Engineer: The target is a nuclear transport factor 2 family protein from Phenylobacterium sp.

Target sequence: MTIETDLLALEDQFWTGGPEAYIAHADASCLVVFAGMAAVMDRDAIAKTAEKGRWKDVRLTPTGFLQLAPSVAVVAYDAEATRKDGAAHKARVSSTYVKRDDGWKLAAHQQTEIAAEET

Starting minibinder: SEIKAKVPPSDDPVKIKLKGEEKGRYVVALDGMPLMQIIIDDSGNKEFEVKPDSPEDSTLVVLKID

This is the structural model for those sequences.
Amino acid sequence: MTIETDLLALEDQFWTGGPEAYIAHADASCLVVFAGMAAVMDRDAIAKTAEKGRWKDVRLTPTGFLQLAPSVAVVAYDAEATRKDGAAHKARVSSTYVKRDDGWKLAAHQQTEIAAEET
Amino acid sequence: SEIKAKVPPSDDPVKIKLKGEEKGRYVVALDGMPLMQIIIDDSGNKEFEVKPDSPEDSTLVVLKID
Repeated sequence: MTIETDLLALEDQFWTGGPEAYIAHADASCLVVFAGMAAVMDRDAIAKTAEKGRWKDVRLTPTGFLQLAPSVAVVAYDAEATRKDGAAHKARVSSTYVKRDDGWKLAAHQQTEIAAEET
Repeated sequence: SEIKAKVPPSDDPVKIKLKGEEKGRYVVALDGMPLMQIIIDDSGNKEFEVKPDSPEDSTLVVLKID
């Protein structure tokens, strides 16, 4: 098991799970970036936006990994998922993690949405 | 503070009207997707639009972050 593989498994839990994934695996404060917003949100705030089952058929394809320090790593991947209405969601993602005493915690998450038809 | 509501299916953008809310900065998410930030001033009132893309009700979350 590599650090990259461990972090991608955490990413899958964020995509497929609900609020408890963020309670368990987000850091105390996390930078969240989407097309329409960028904000530092605390763990409880992020968890309150989550809903289990919001994504179907989630597929994460790794595209990069950087370990910047023993306790700091970044994963990048392409995400494909299906929304509740059956429409495709595609994004290029980077997520930054910090290692705490009880494991790796999400510290930043950015999605660059890709048009469903073609970029 | 937090607001959670259902938004029915619509082909057009849906207007959301908030009243009596605390002054501050809020994040708006629809079906678990963060969409935008809004600022509510001392009036406690704010209007904005969301565009649901589901044949089912969407879950709207409006959450104070600051």

Analyst: Every structure and outcome here is a computed prediction, with nothing measured in a lab.

Engineer: The first step is S54N, at a binder loop serine that grazes target K84 and D85. What's the binding verdict?

Analyst: No real change is predicted, so the starting design remains the template, our best so far. The asparagine only brushes target K84, and binder D31 loses its salt bridge to that lysine at no apparent cost.

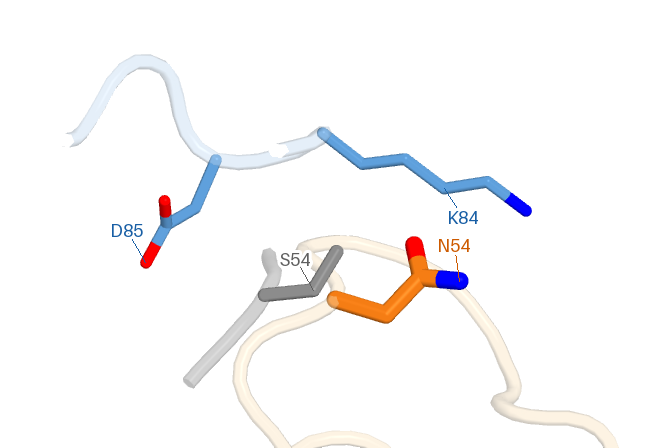
S54N near target K84 and D85, with the old side chain gray, the new one orange and target residues blue. Throughout, dashed lines are the polar contacts of just the one model drawn; the description keeps to bonds found in a majority of the models.

Engineer: Binder D53 forms a salt bridge with target R83, and binder S58 skims target K84. Does D53Q+S58W leave binding intact?

Analyst: Yes, predicted binding is essentially untouched. Glutamine rests against target R83, and tryptophan finds no lasting contact. Relieving repulsion from target D85 may offset the lost bridge.

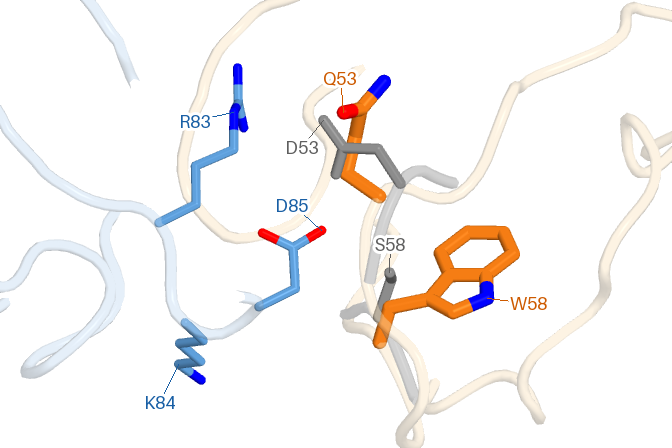
D53Q+S58W with target R83, K84 and D85.

Engineer: On the binder's fourth strand, M33 lies against target F34 and W55, and Q37 against target M37. Would you expect M33Y+Q37L to destabilise the complex?

Analyst: No, the model has it stabilised, and this becomes the template. Tyrosine keeps both aromatic neighbours, reaches target R83 and H89, and hydrogen-bonds to target E113. Leucine meets target M37 and A39. Fuller packing may help, but neither replacement can take sole credit.

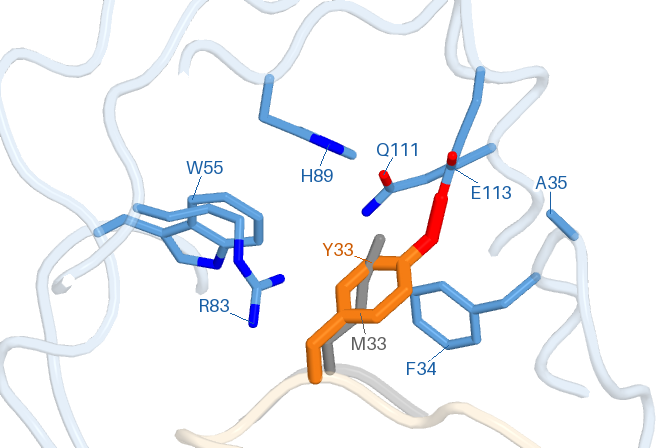
M33Y among target F34, W55, R83, H89 and E113.

Engineer: Binder V27 sits on target M37 and M41, while binder M36 grazes target G36 and M37. Should V27I+M36K keep, gain or lose binding?

Analyst: It is expected to keep it. Both new residues have the same neighbours as before, so isoleucine's extra carbon seems to add little.

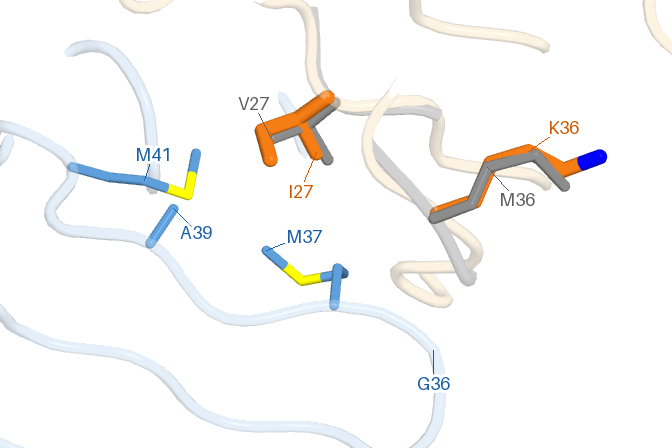
V27I+M36K with target G36, M37, A39 and M41.

Engineer: Y33F+L37Q alters the binder tyrosine bonded to target E113 and the leucine on target M37 and A39. Claim: variant and template bind about equally. True or false?

Analyst: False; the variant is predicted to bind worse. Phenylalanine keeps only target F34 and W55. Glutamine hydrogen-bonds to the backbone of target A38 but gives up A39. The missing hydroxyl, a polar residue on a nonpolar patch, or both could be responsible.

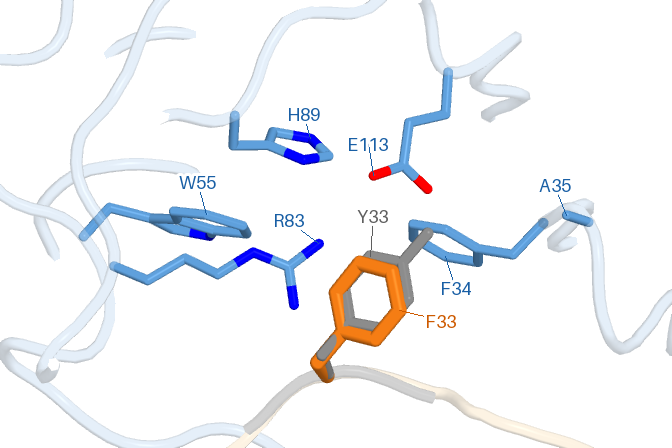
Y33F among target F34, W55, R83, H89 and E113.

Engineer: What's the verdict on Y33S alone, removing the ring that touches target F34, W55, R83 and H89?

Analyst: Indifferent: no real change in predicted binding. Serine merely brushes target R54 and W55, but binder D53 regains its bridge to target R83 and forms a backbone hydrogen bond with target D85, perhaps compensating. The tyrosine appears dispensable, though it stays in the template.

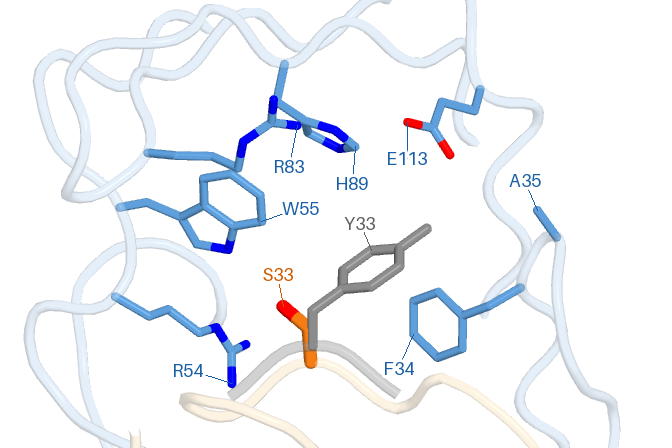
Y33S with target F34, R54, W55, R83 and E113.

Engineer: Binder L63, on the sixth strand, leans on A45 and K48 in a target helix. Does L63V leave binding intact?

Analyst: Yes, and predicted binding improves, so V63 joins the template. Valine keeps both contacts, and binder V61 now meets target T49. A shorter, beta-branched residue suits a strand and may let it settle against the helix.

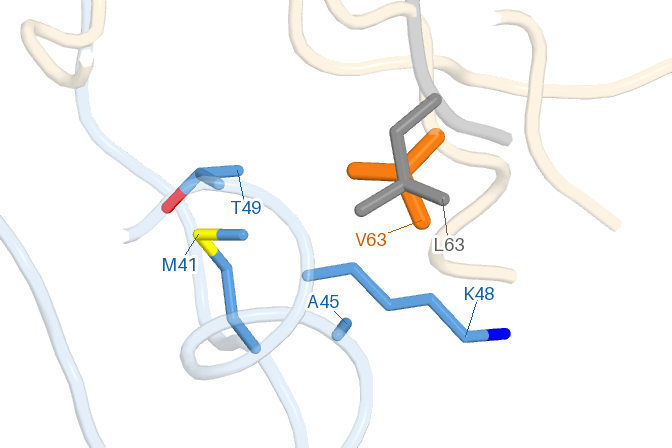
L63V with target M41, A45, K48 and T49.

Engineer: In the binder loop, P55 touches target D85, and D57 makes a backbone hydrogen bond to target K84. Would P55F+D57F destabilise the complex?

Analyst: No, modelled stability stays about the same. Binder F55 has no steady partner, while F57 keeps the hydrogen bond, presumably because it needs no particular side chain.

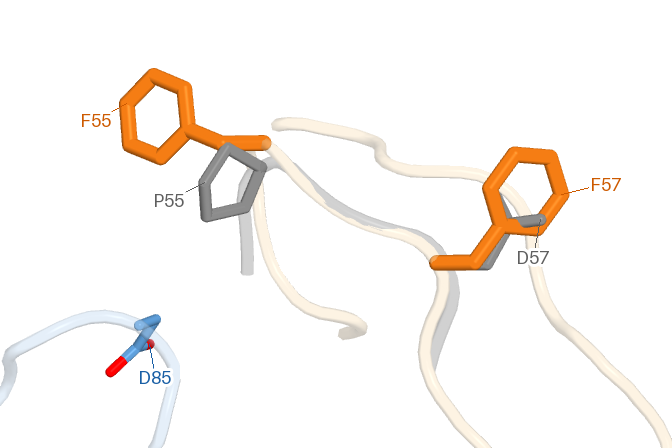
P55F+D57F near target D85.

Engineer: Binder L35 only skims target G36 and M37. Does L35Y keep, gain or lose binding?

Analyst: It is predicted to keep it. Tyrosine skims the same pair, suggesting that this strand position is peripheral.

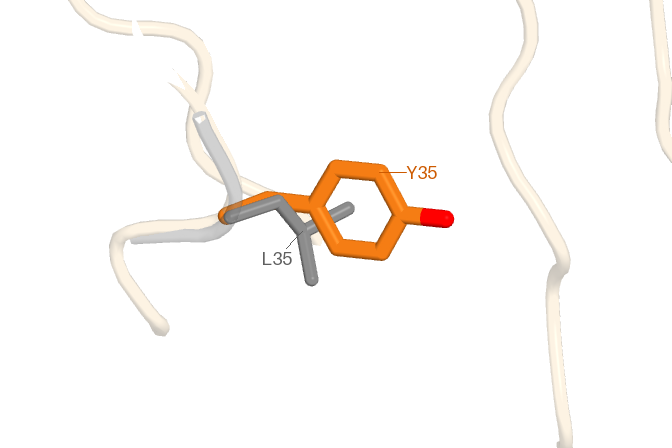
L35Y, with no target residue near enough to draw.

Engineer: Binder T59, on the sixth strand, grazes target E51. True or false: T59I binds about as well as the template?

Analyst: True, as modelled. Isoleucine rests on target E51, and binder K4 forms a salt bridge with that glutamate, yet these additions bring no clear benefit.

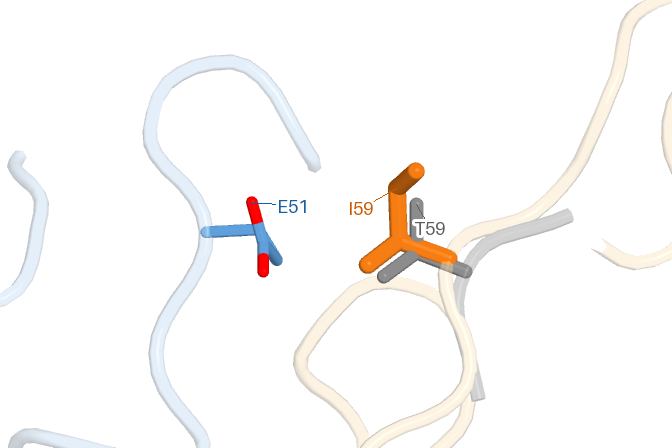
T59I beside target E51.

Engineer: V27G+S54T replaces the binder valine on target M37 and M41 and the serine near target K84 and D85. What's the verdict?

Analyst: Computed binding hardly changes. Glycine only brushes target M37, threonine meets target D85, and binder Y33 trades its bond to target E113 for one to the backbone of target R54. These shifts may make up for the missing valine.

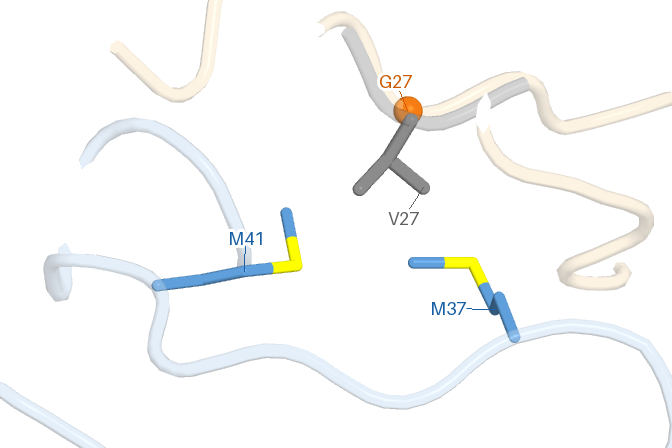
V27G with target M37 and M41.

Engineer: Binder K4 lightly touches target K48, as binder L35 does target G36 and M37. Does K4S+L35M leave binding intact?

Analyst: Yes, it is essentially untouched in the prediction. Serine has no steady contact and methionine stays marginal, so probably little is at stake.

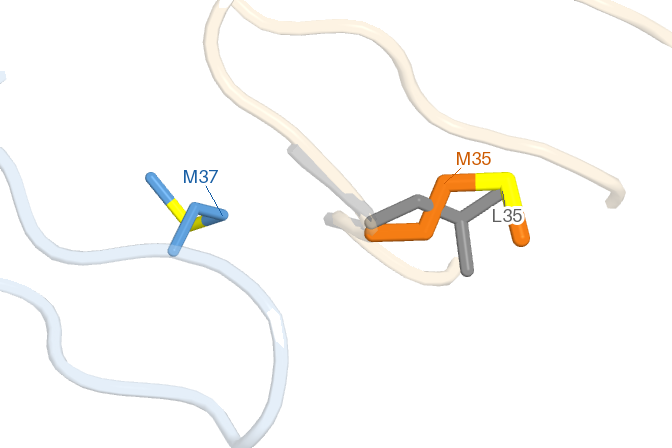
L35M beside target M37.

Engineer: Binder L37 now only skims target G36 through A39, and binder E56 grazes target K84. Would L37A+E56D destabilise the complex?

Analyst: No, stability is expected to hold. Alanine brushes target G36 and M37, aspartate has no lasting partner, and binder R25 hydrogen-bonds to the backbone of target A38. Leucine's bulk seems unnecessary in this template.

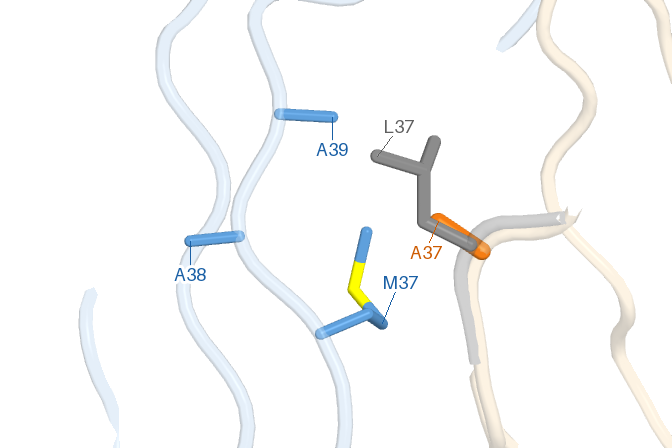
L37A with target M37, A38 and A39.

Engineer: Binder A29, on the third strand, sits against target T49, and binder L35 is near target G36 and M37. Should A29K+L35T keep, gain or lose binding?

Analyst: It is predicted to lose a great deal. Lysine still touches target T49 and hydrogen-bonds to its backbone, but binder E2 loses its packing against target K48, and binder D31 its bridge to target K84. Threonine just grazes target G36. A long, charged residue may not fit where alanine does, though the threonine could contribute too.

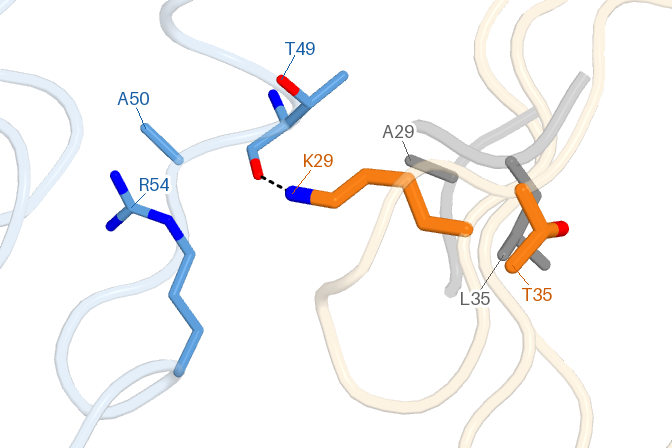
A29K+L35T with target T49, A50 and R54.

Engineer: S54K returns to the binder serine skimming target K84 and D85. Claim: it binds about as well as the template.

Analyst: True, by prediction. Lysine lies against target D85, perhaps balancing the bonds that binder D31 and D57 lose with target K84.

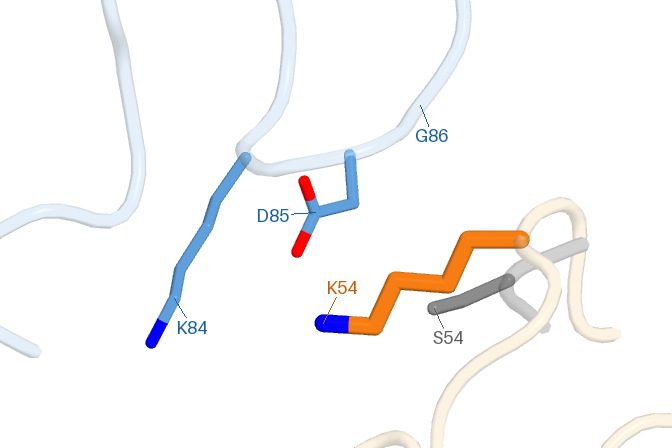
S54K near target K84, D85 and G86.

Engineer: Binder D53 is close to the like-charged target D85, and binder V61 rests on target T49. What's the verdict on D53M+V61S?

Analyst: Unfavorable: weaker predicted binding. Methionine meets target D85, while serine leaves target T49 and only brushes K48. Serine may suit the strand poorly, but the replacements are not separated, and that T49 contact disappears harmlessly in other steps.

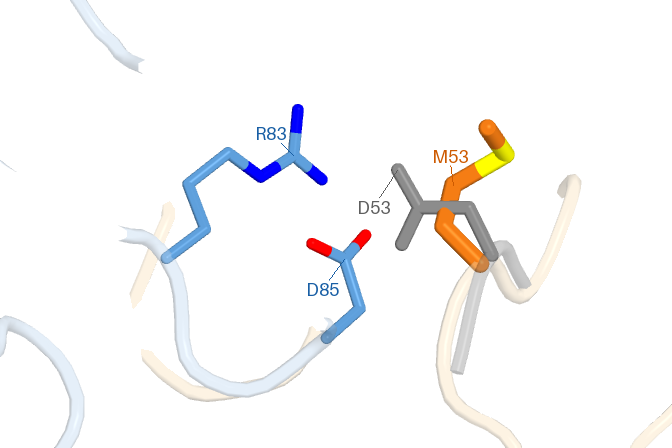
D53M with target R83 and D85.

Engineer: Does S54D, at that same binder serine beside target K84 and D85, leave binding intact?

Analyst: Yes, modelled binding is essentially unchanged. Aspartate forms a salt bridge with target K84, while binder D57 loses its hydrogen bond there. Since either charge is tolerated, position 54 seems undemanding.

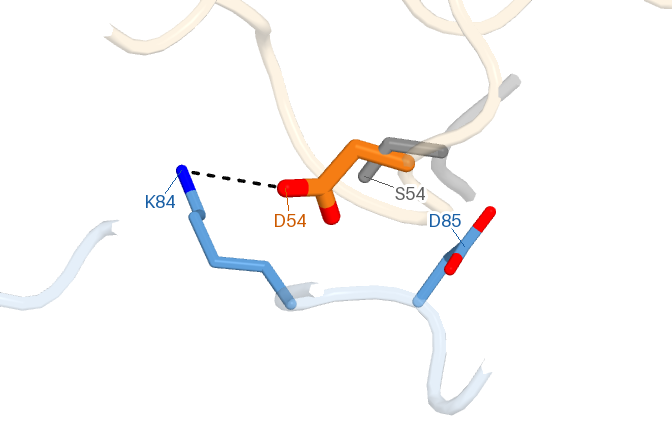
S54D near target K84 and D85.

Engineer: Binder E2, in a loop, touches target K48, and binder P34, on the fourth strand, lies on target F34 and M37. Would E2D+P34L destabilise the complex?

Analyst: No, it is predicted to be stabilised, and both replacements enter the template. Aspartate adds a salt bridge to target K48, and leucine keeps proline's partners. Binder Y33 gives up target F34 and E113 and hydrogen-bonds to the backbone of target R54 and K84. The charge pair may help, as may a nonpolar residue better suited to a strand than proline.

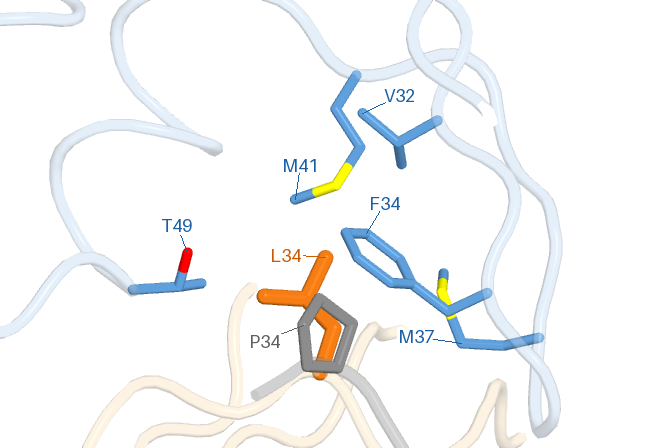
P34L among target V32, F34, M37, M41 and T49.

Engineer: Binder D31, in a loop, lies against target K84 and forms a salt bridge with it. True or false: D31L and the template bind about equally?

Analyst: False; the variant is predicted to bind worse. Leucine only grazes target E51, R54 and K84, and binder D53 loses its bridge to target R83. The D31 bridge vanishes without penalty in earlier steps, so the cost may come from losing both bridges or from putting a greasy residue among charges.

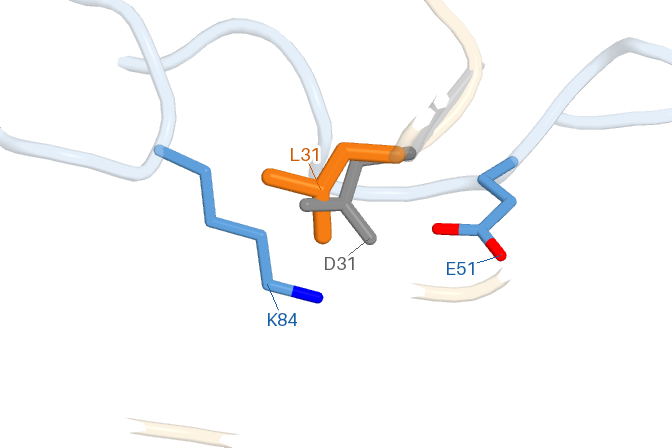
D31L with target E51 and K84.

Engineer: Which design is best overall?

Analyst: The template carrying E2D+M33Y+P34L+Q37L+L63V. Its predicted binding is far better than the starting design's, and its interface is modelled with confidence.

Final sequence: SDIKAKVPPSDDPVKIKLKGEEKGRYVVALDGYLLMLIIIDDSGNKEFEVKPDSPEDSTLVVVKID

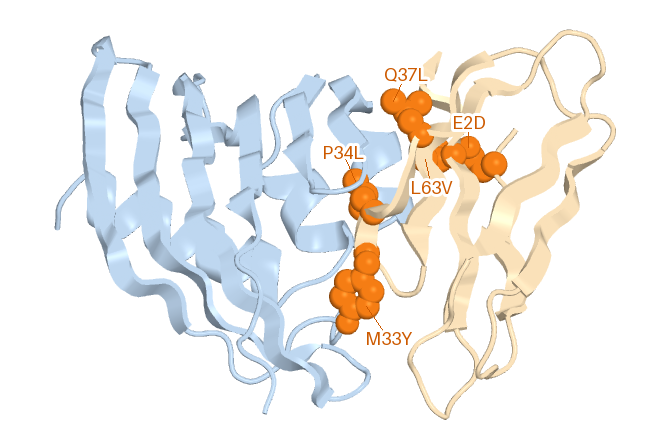
The whole final complex, with the target pale blue, the binder pale orange and side chains that differ from the start as orange spheres.

Engineer: What does this target want from a binder?

Analyst: The predictions favor compact nonpolar residues against the target helix: binder A29 and V61 on target T49, and binder V63 on target A45, the only improvement traced to a single replacement. Target F34, M37 and M41 form a greasy patch covered by binder L34, V27 and I65, although V27 can be spared.

They also favor acidic loop residues facing the target's lysines: binder D31 opposite target K84 and probably binder D2 opposite target K48. Binder Y33 and L37 help as a pair, yet each can shrink with little effect.

The replacements to avoid are leucine at binder position 31 and the pairs Y33F+L37Q, D53M+V61S and especially A29K+L35T. Extra contacts from binder positions 54 and 59 bring no predicted gain.